# Design review: an antibody Fv against TusA

The target is the sulfur carrier protein TusA from Actinobacillus pleuropneumoniae serotype 5b: MTDIKIDQTLDTLGLRCPEPVMLTRKTIRNMAEGEVLLIVADDPATTRDISSFCEFMDHQLLNSETENTPYRYWVKKGL

The starting design is an antibody Fv: VH: QVQLVQSGAEVKKPGASVKVSCKAFGYTFTNNNMHWVRQAPGQGLEWVGWIIPLFGFTNYAQKFQGRVTMTRDTSISTAYMELSRLRSDDTAVYYCARDNVYILALDIWGQGTMVTVSS VL: DIQMTQSPSSVSASVGDRVTIACRASESINNWLNWYQQRPGKAPQLLIYAASNLQSGVPSRFSGSGSGTDFTLTINSLQPEDFATYYCQQRYSSPVTFGGGTKLEIK

Computed backbone of the complex, before any changes:
Amino acid sequence: MTDIKIDQTLDTLGLRCPEPVMLTRKTIRNMAEGEVLLIVADDPATTRDISSFCEFMDHQLLNSETENTPYRYWVKKGL
Amino acid sequence: QVQLVQSGAEVKKPGASVKVSCKAFGYTFTNNNMHWVRQAPGQGLEWVGWIIPLFGFTNYAQKFQGRVTMTRDTSISTAYMELSRLRSDDTAVYYCARDNVYILALDIWGQGTMVTVSS
Amino acid sequence: DIQMTQSPSSVSASVGDRVTIACRASESINNWLNWYQQRPGKAPQLLIYAASNLQSGVPSRFSGSGSGTDFTLTINSLQPEDFATYYCQQRYSSPVTFGGGTKLEIK
């Protein structure tokens, strides 16, 4: 989806659990509702941790590309 | 126009420290990681590390751990790299480069800062 | 760490020639391989990202190919401004690593 407006980006390549999800939470806290964060990662734990974070915090995981590294996640901040 | 402008050349003695600045223009500074790459005279490119400007979080190449510190000042869109305990083999041109998160490549480079370490 | 090996280390060619430069990764990096051009005395410039995509403003005589471990930069019909050093770089995992460079010289 090349026409999604991206409001913030976070590149966590080389970081390992818990750092990618910790930085994701900190980044989203400072965003406005409805804004979209693009996350890049290479830690396999993020395939579970980002999805779980979105469910727990009521954010929307709009899309993910996780078949191979680098992984990409598009997260829309919820209410 | 997107560009990165670096501080001027430095001459240092062994054991000293150097701090190079890199000011970003034409894009939102906190939206992309900033990389530092050096090149000794006649040699290839060597990755030093990166910083996430939004948080100041850093990742350094192992050979520079303990000697390099990367910082930034978001109010003036400027990244810094400080290298301490300089030695003659630290003589190099030091580049800052923007990591474009959409293409995962260093798409904008500063002009480079020559750091000469000589006794 | 992923090691990037470029060959040849230097090549002499004439204007109008076709030149091919190789880059090999020590383990699979899928297509996360970038190419940079560095003219003498200048900063590197991005040519190709993700193995085969031309950066905006790069002439179509440049092309990239490959995936996995073996990658190629091809320059068709060399121009005088193409005499420079070329570096590959993987962006698959940290630490970011570059190839040793290939210097393209006029014959």

The site spans a strand and loop carrying target Thr9, Asp11, Leu13 and Leu15, and a helix presenting Glu19, Leu23, Lys26 and Thr27. The heavy chain covers most of this surface, while the light chain also meets target Asn68, Thr69, Pro70 and Arg72. Numbering is sequential along each chain shown. All structures and binding changes here are computational predictions, not experimental observations. Each round mutates the template, meaning the best design so far, and is compared with it.

1. Heavy-chain asparagine 31, in CDR-H1, changes to methionine. The asparagine uses its backbone to hydrogen-bond with target Thr9. Should this mutation be made, recognition of the target is predicted to deteriorate. The variant has no reliably placed complex, so its contacts cannot explain the loss. The starting design remains the template.

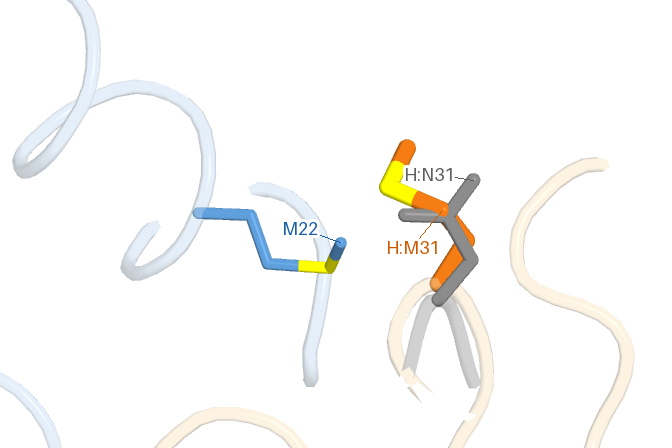
Heavy-chain asparagine 31 to methionine near target Met22, with the old binder overlaid on the new pose, the old side chain gray, the new one orange and the target blue. In every panel, a dashed line is a polar contact in that particular model; a bond that most other predictions lack is treated as absent in the text.

2. Heavy-chain phenylalanine 57 changes to threonine and tyrosine 102 to lysine, with light-chain tryptophan 32 to aspartate and tyrosine 92 to serine. In the heavy chain, Phe57 (CDR-H2) rests on target Leu15, Glu19 and Leu23, while Tyr102 (CDR-H3) touches target Ile6 and Leu38 and bonds through its backbone to Arg72. Light-chain Trp32 (CDR-L1) and Tyr92 (CDR-L3) hydrogen-bond to target Thr69 and lie against Pro70 and Thr69, respectively. For this variant, predicted binding improves, and it becomes the template. Light-chain Asp32 keeps target Pro70 and adds a salt bridge to Arg72, while light-chain Ser92 bonds to the side chain and backbone of target Thr69. Heavy-chain Thr57 retains the leucine contacts, and Lys102 has no steady partner. The new polar pairings may outweigh the lost packing, but no single mutation can be credited.

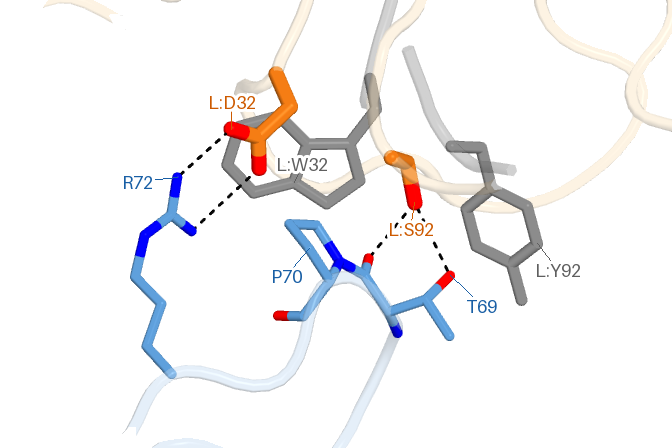
Light-chain tyrosine 92 to serine and tryptophan 32 to aspartate, with target Thr69, Pro70 and Arg72.

3. Heavy-chain threonine 57 changes to valine and threonine 58 to methionine, with light-chain serine 92 to aspartate and serine 94 to valine. Heavy-chain Thr57 meets target Leu15 and Leu23, and its neighbor grazes Leu15. Light-chain Ser92 bonds to target Thr69, and the Ser94 backbone to target Asp42. If the binder undergoes these mutations, its complex is expected to form far less readily. No dependable pose emerges, and the responsible mutation is unclear. None is kept.

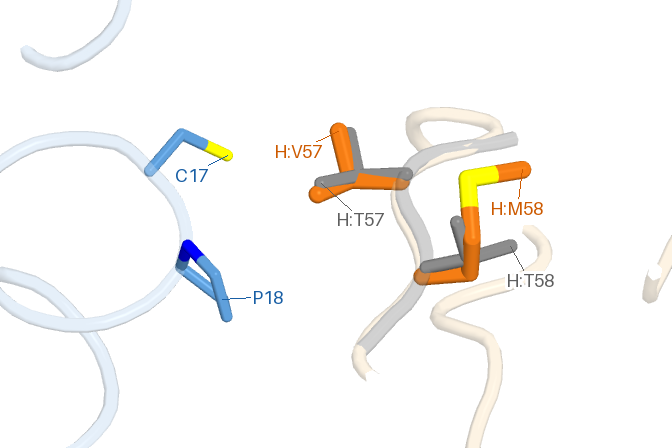
Heavy-chain threonine 57 to valine and threonine 58 to methionine near target Cys17 and Pro18, with the old binder overlaid on the new pose.

4. Heavy-chain threonine 57, lying against target Leu15 and Leu23, changes to tryptophan. Summary for this mutation: a large predicted setback. The model cannot settle where the variant binds. Phenylalanine fits here in the starting design, so the likely difficulty is the bulk or shape of tryptophan's fused rings rather than aromatic character. Threonine stays.

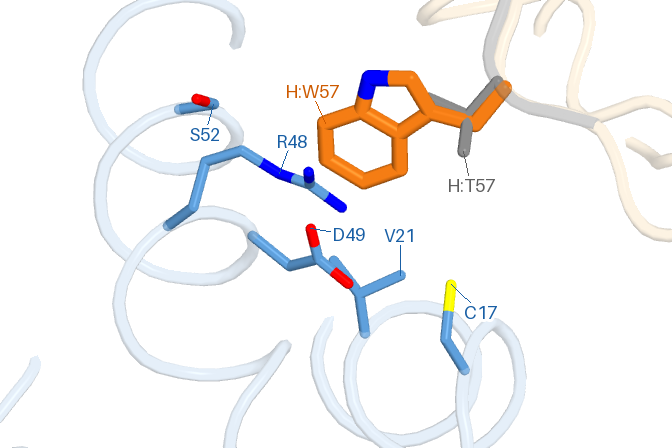
Heavy-chain threonine 57 to tryptophan near target Cys17, Val21, Arg48, Asp49 and Ser52, with the old binder overlaid on the new pose.

5. Heavy-chain aspartate 99, in CDR-H3, changes to asparagine. The aspartate sits close to target Asp11, which is also negative. Should this mutation be adopted, the target is predicted to be held more tightly. Heavy-chain Asn99 hydrogen-bonds to target Asp11, and light-chain Arg91 gains contact with target Leu13. An amide of nearly the same size as the carboxylate probably helps by replacing repulsion with a hydrogen-bond donor. The mutation joins the template.

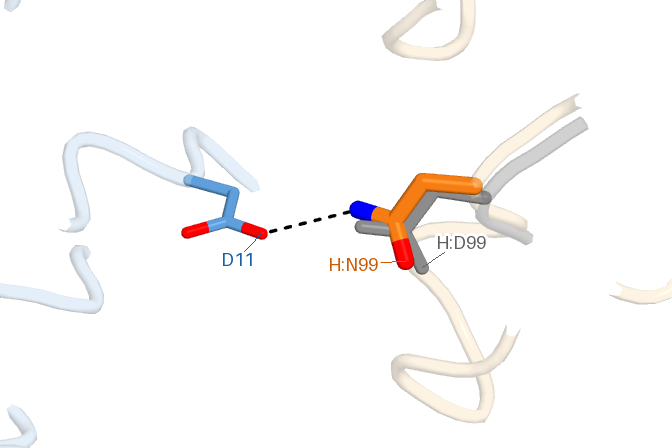
Heavy-chain aspartate 99 to asparagine, with target Asp11.

6. Heavy-chain threonine 57 changes to histidine, again at the contact with target Leu15 and Leu23. Should this mutation be made, modelled recognition continues essentially unaltered. His57 keeps those contacts and reaches target Glu19. A small ring apparently fits, though the extra reach brings no clear benefit, and the template keeps threonine.

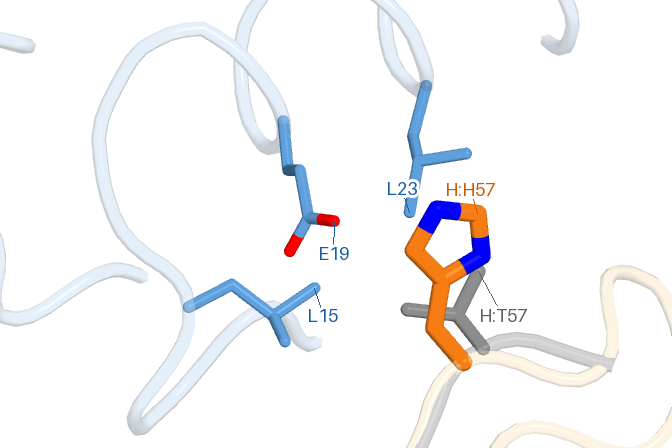
Heavy-chain threonine 57 to histidine, with target Leu15, Glu19 and Leu23.

7. Heavy-chain asparagine 31 changes to glycine and leucine 54, in CDR-H2, to asparagine. Neither has a steady target contact in the current template. For this variant, predicted binding improves slightly, and both mutations carry forward. The new residues also lack steady partners, so contacts do not explain the gain. Altered loop flexibility or less exposed hydrophobic surface might contribute.

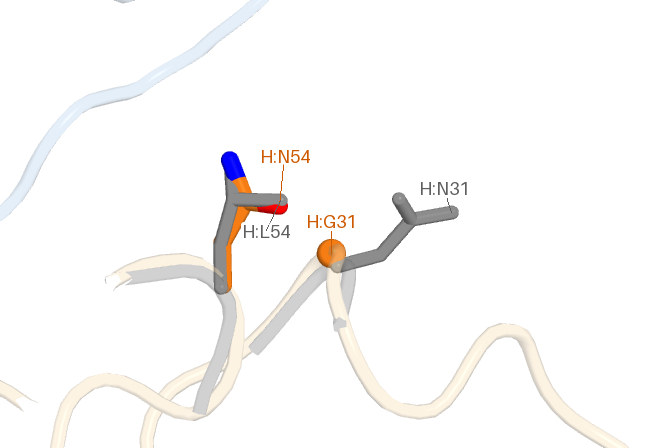
Heavy-chain asparagine 31 to glycine and leucine 54 to asparagine, with no target residue close enough to draw.

8. Heavy-chain tryptophan 50 changes to threonine, valine 101 to histidine and leucine 104 to glutamate, with light-chain serine 94 to asparagine. Heavy-chain Trp50 (CDR-H2) covers target Thr12, Leu13 and Leu15 and bonds to the Leu13 backbone. In CDR-H3, Val101 touches target Thr9, and Leu104 brushes target Asp11, Val40 and Arg72. Light-chain Ser94 meets target Leu13 and Asp42. If the binder undergoes these mutations, its complex is predicted to form far less readily. Its placement becomes uncertain. Losing the broad tryptophan surface and putting an acid near target Asp11 are plausible causes, though neither is isolated. The template is unchanged.

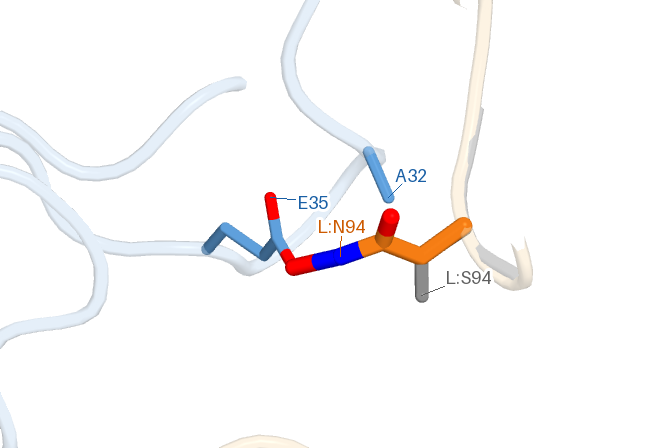
Light-chain serine 94 to asparagine near target Ala32 and Glu35, with the old binder overlaid on the new pose.

9. Heavy-chain threonine 57, still resting on target Leu15 and Leu23, changes to lysine. Summary for this mutation: a roughly neutral change in predicted binding. Lys57 keeps the leucine contacts and forms a salt bridge with target Glu19, while other contacts shift. The cost of ordering and desolvating a flexible, charged side chain may cancel the attraction. Lysine is not carried forward.

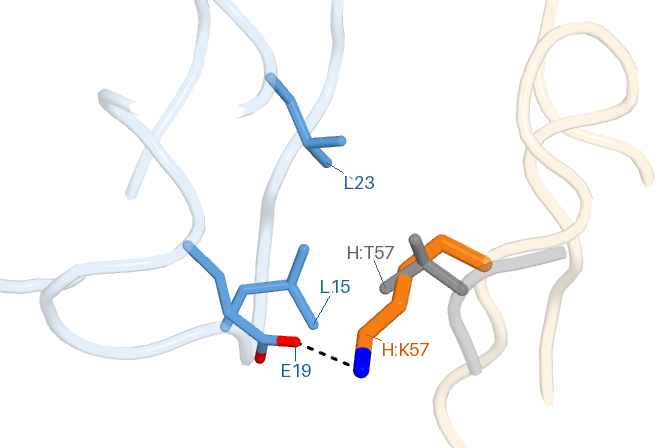
Heavy-chain threonine 57 to lysine, with target Leu15, Glu19 and Leu23.

10. Heavy-chain leucine 106, a CDR-H3 residue without a steady target contact, changes to phenylalanine. Should this mutation be adopted, the target is expected to be held more tightly. Phe106 likewise has no lasting contact, but elsewhere in the heavy chain the Gly31 backbone bonds to target Thr9, Val101 reaches target Asp11 and Lys102 reaches target Ile6. Heavy-chain Trp50 gives up target Thr12, and light-chain Arg91 gives up target Leu13. The larger ring may act indirectly, by adjusting how the loops sit. This variant becomes the template.

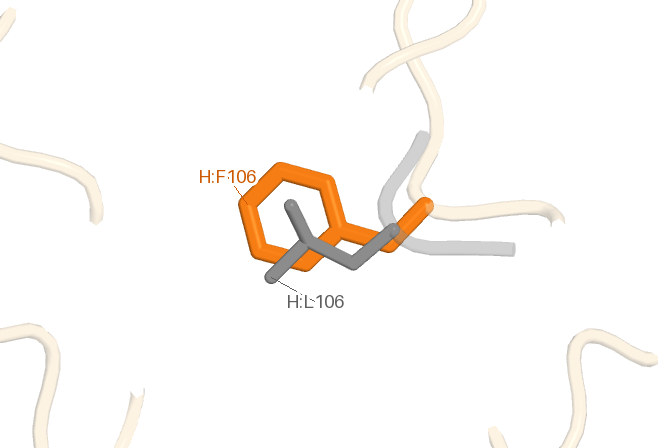
Heavy-chain leucine 106 to phenylalanine, with no target residue close enough to draw.

11. Light-chain aspartate 32 changes to glutamine, arginine 91 to leucine, serine 92 to isoleucine and serine 93 to histidine. Asp32 and Arg91 form salt bridges with target Arg72 and Asp11, respectively, while Ser92 bonds to target Thr69 and Ser93 touches target Asp42. Should these mutations be made, predicted recognition stays about the same. Those salt bridges and hydrogen bonds disappear. Light-chain Gln32 and Ile92 lie against target Pro70, while Leu91 and His93 make only glancing contacts. New packing and a bond from light-chain Asn30 to the target Thr69 backbone may compensate. The template stands.

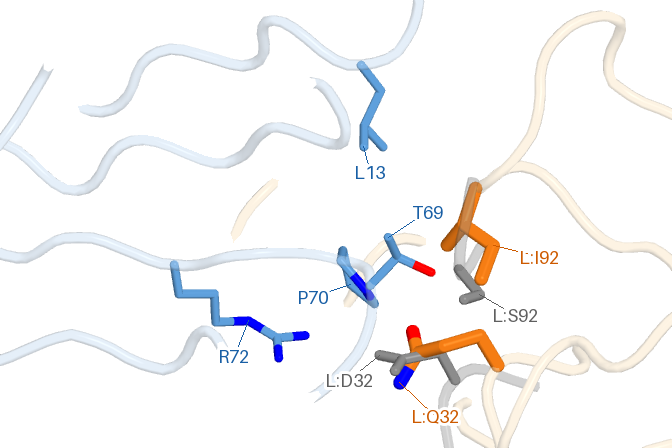
Light-chain serine 92 to isoleucine and aspartate 32 to glutamine, with target Leu13, Thr69, Pro70 and Arg72.

12. Light-chain asparagine 30, in CDR-L1 and touching target Asn68, changes to phenylalanine. For this variant, predicted binding deteriorates sharply. Phe30 still touches Asn68, but heavy-chain Gly31, Trp50 and Phe55 lose their respective contacts with target Thr9, Leu15 and Thr27, and Trp50 instead packs against target Asp11, Thr12 and Leu13. These distant changes suggest that the bulky ring shifts how the whole Fv sits. Asparagine stays.

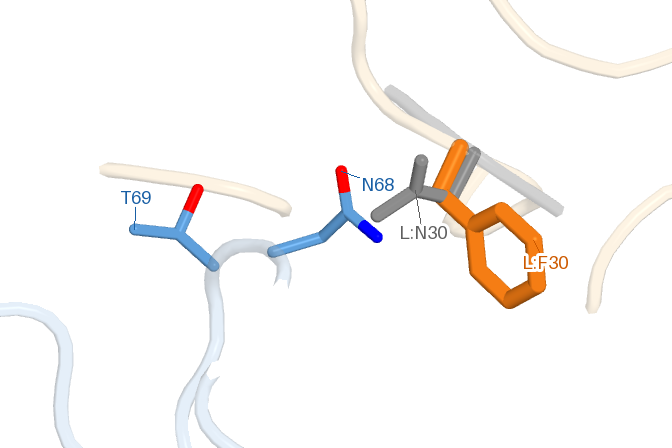
Light-chain asparagine 30 to phenylalanine, with target Asn68 and Thr69.

13. Heavy-chain phenylalanine 55, in CDR-H2, changes to serine. Its ring lies on the target helix at Leu23, Lys26 and Thr27. If the binder undergoes this mutation, its complex is predicted to form far less readily. Ser55 only grazes target Leu23 and Lys26, and some heavy-chain contacts with target Ile6, Thr9 and Asp11 also go. A small polar side chain probably cannot replace the ring's hydrophobic cover. The template keeps phenylalanine.

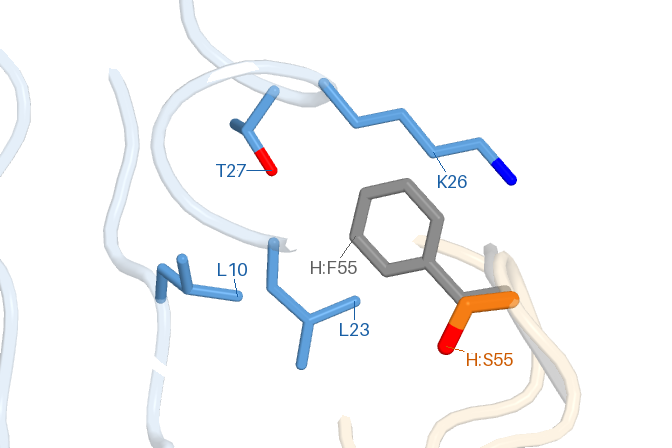
Heavy-chain phenylalanine 55 to serine, with target Leu10, Leu23, Lys26 and Thr27.

14. Light-chain serine 92, hydrogen-bonded to target Thr69, changes to lysine. Should this mutation be adopted, the target is expected to be held about equally tightly. Lys92 preserves the bonding and adds packing against Thr69, but light-chain Asp32 loses its salt bridge to target Arg72, and Ser93 leaves target Asp42. The gains and losses appear to balance, and serine stays.

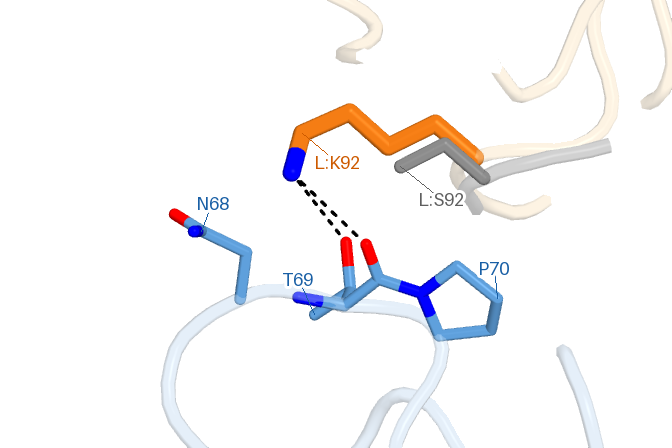
Light-chain serine 92 to lysine, with target Asn68, Thr69 and Pro70.

The best design overall is the template from round 10: VH: QVQLVQSGAEVKKPGASVKVSCKAFGYTFTGNNMHWVRQAPGQGLEWVGWIIPNFGTTNYAQKFQGRVTMTRDTSISTAYMELSRLRSDDTAVYYCARNNVKILAFDIWGQGTMVTVSS VL: DIQMTQSPSSVSASVGDRVTIACRASESINNDLNWYQQRPGKAPQLLIYAASNLQSGVPSRFSGSGSGTDFTLTINSLQPEDFATYYCQQRSSSPVTFGGGTKLEIK

It carries heavy-chain Gly31, Asn54, Thr57, Asn99, Lys102 and Phe106, with light-chain Asp32 and Ser92. It is predicted to bind far better than the starting design, and its interface is modelled with confidence.

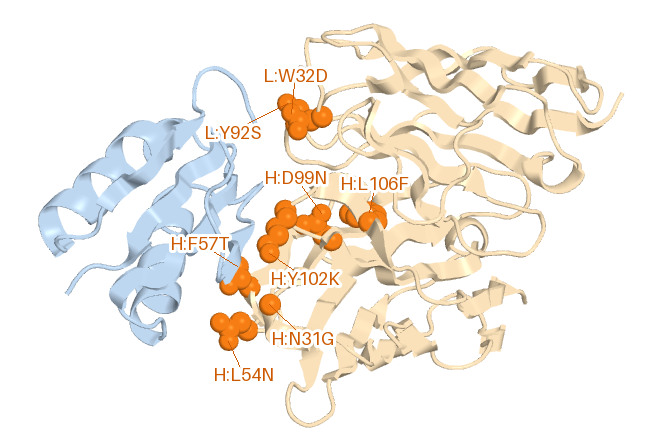
The final complex, with the target pale blue, the binder pale orange and the side chains that differ from the start as orange spheres.

Against TusA, the predictions favor a hydrophobic ring at heavy-chain 55 to cover the helix, and a neutral hydrogen-bond donor at heavy-chain 99 facing target Asp11. Phenylalanine at heavy-chain 106 also helps, apparently indirectly. Each preference rests on a mutation tested alone. Keeping heavy-chain Trp50 against target Leu13 and Leu15 looks prudent too, though that evidence comes from a combined change.

The predictions allow more freedom elsewhere. Heavy-chain 57 takes threonine, histidine or lysine about equally well. Light-chain Asp32 and Ser92 suit the surface around target Thr69, Pro70 and Arg72, but other polar or packing arrangements can substitute, and an added salt bridge is no assurance of stronger predicted binding. They disfavor an acid beside target Asp11, serine at heavy-chain 55, tryptophan at heavy-chain 57, methionine at heavy-chain 31 and phenylalanine at light-chain 30.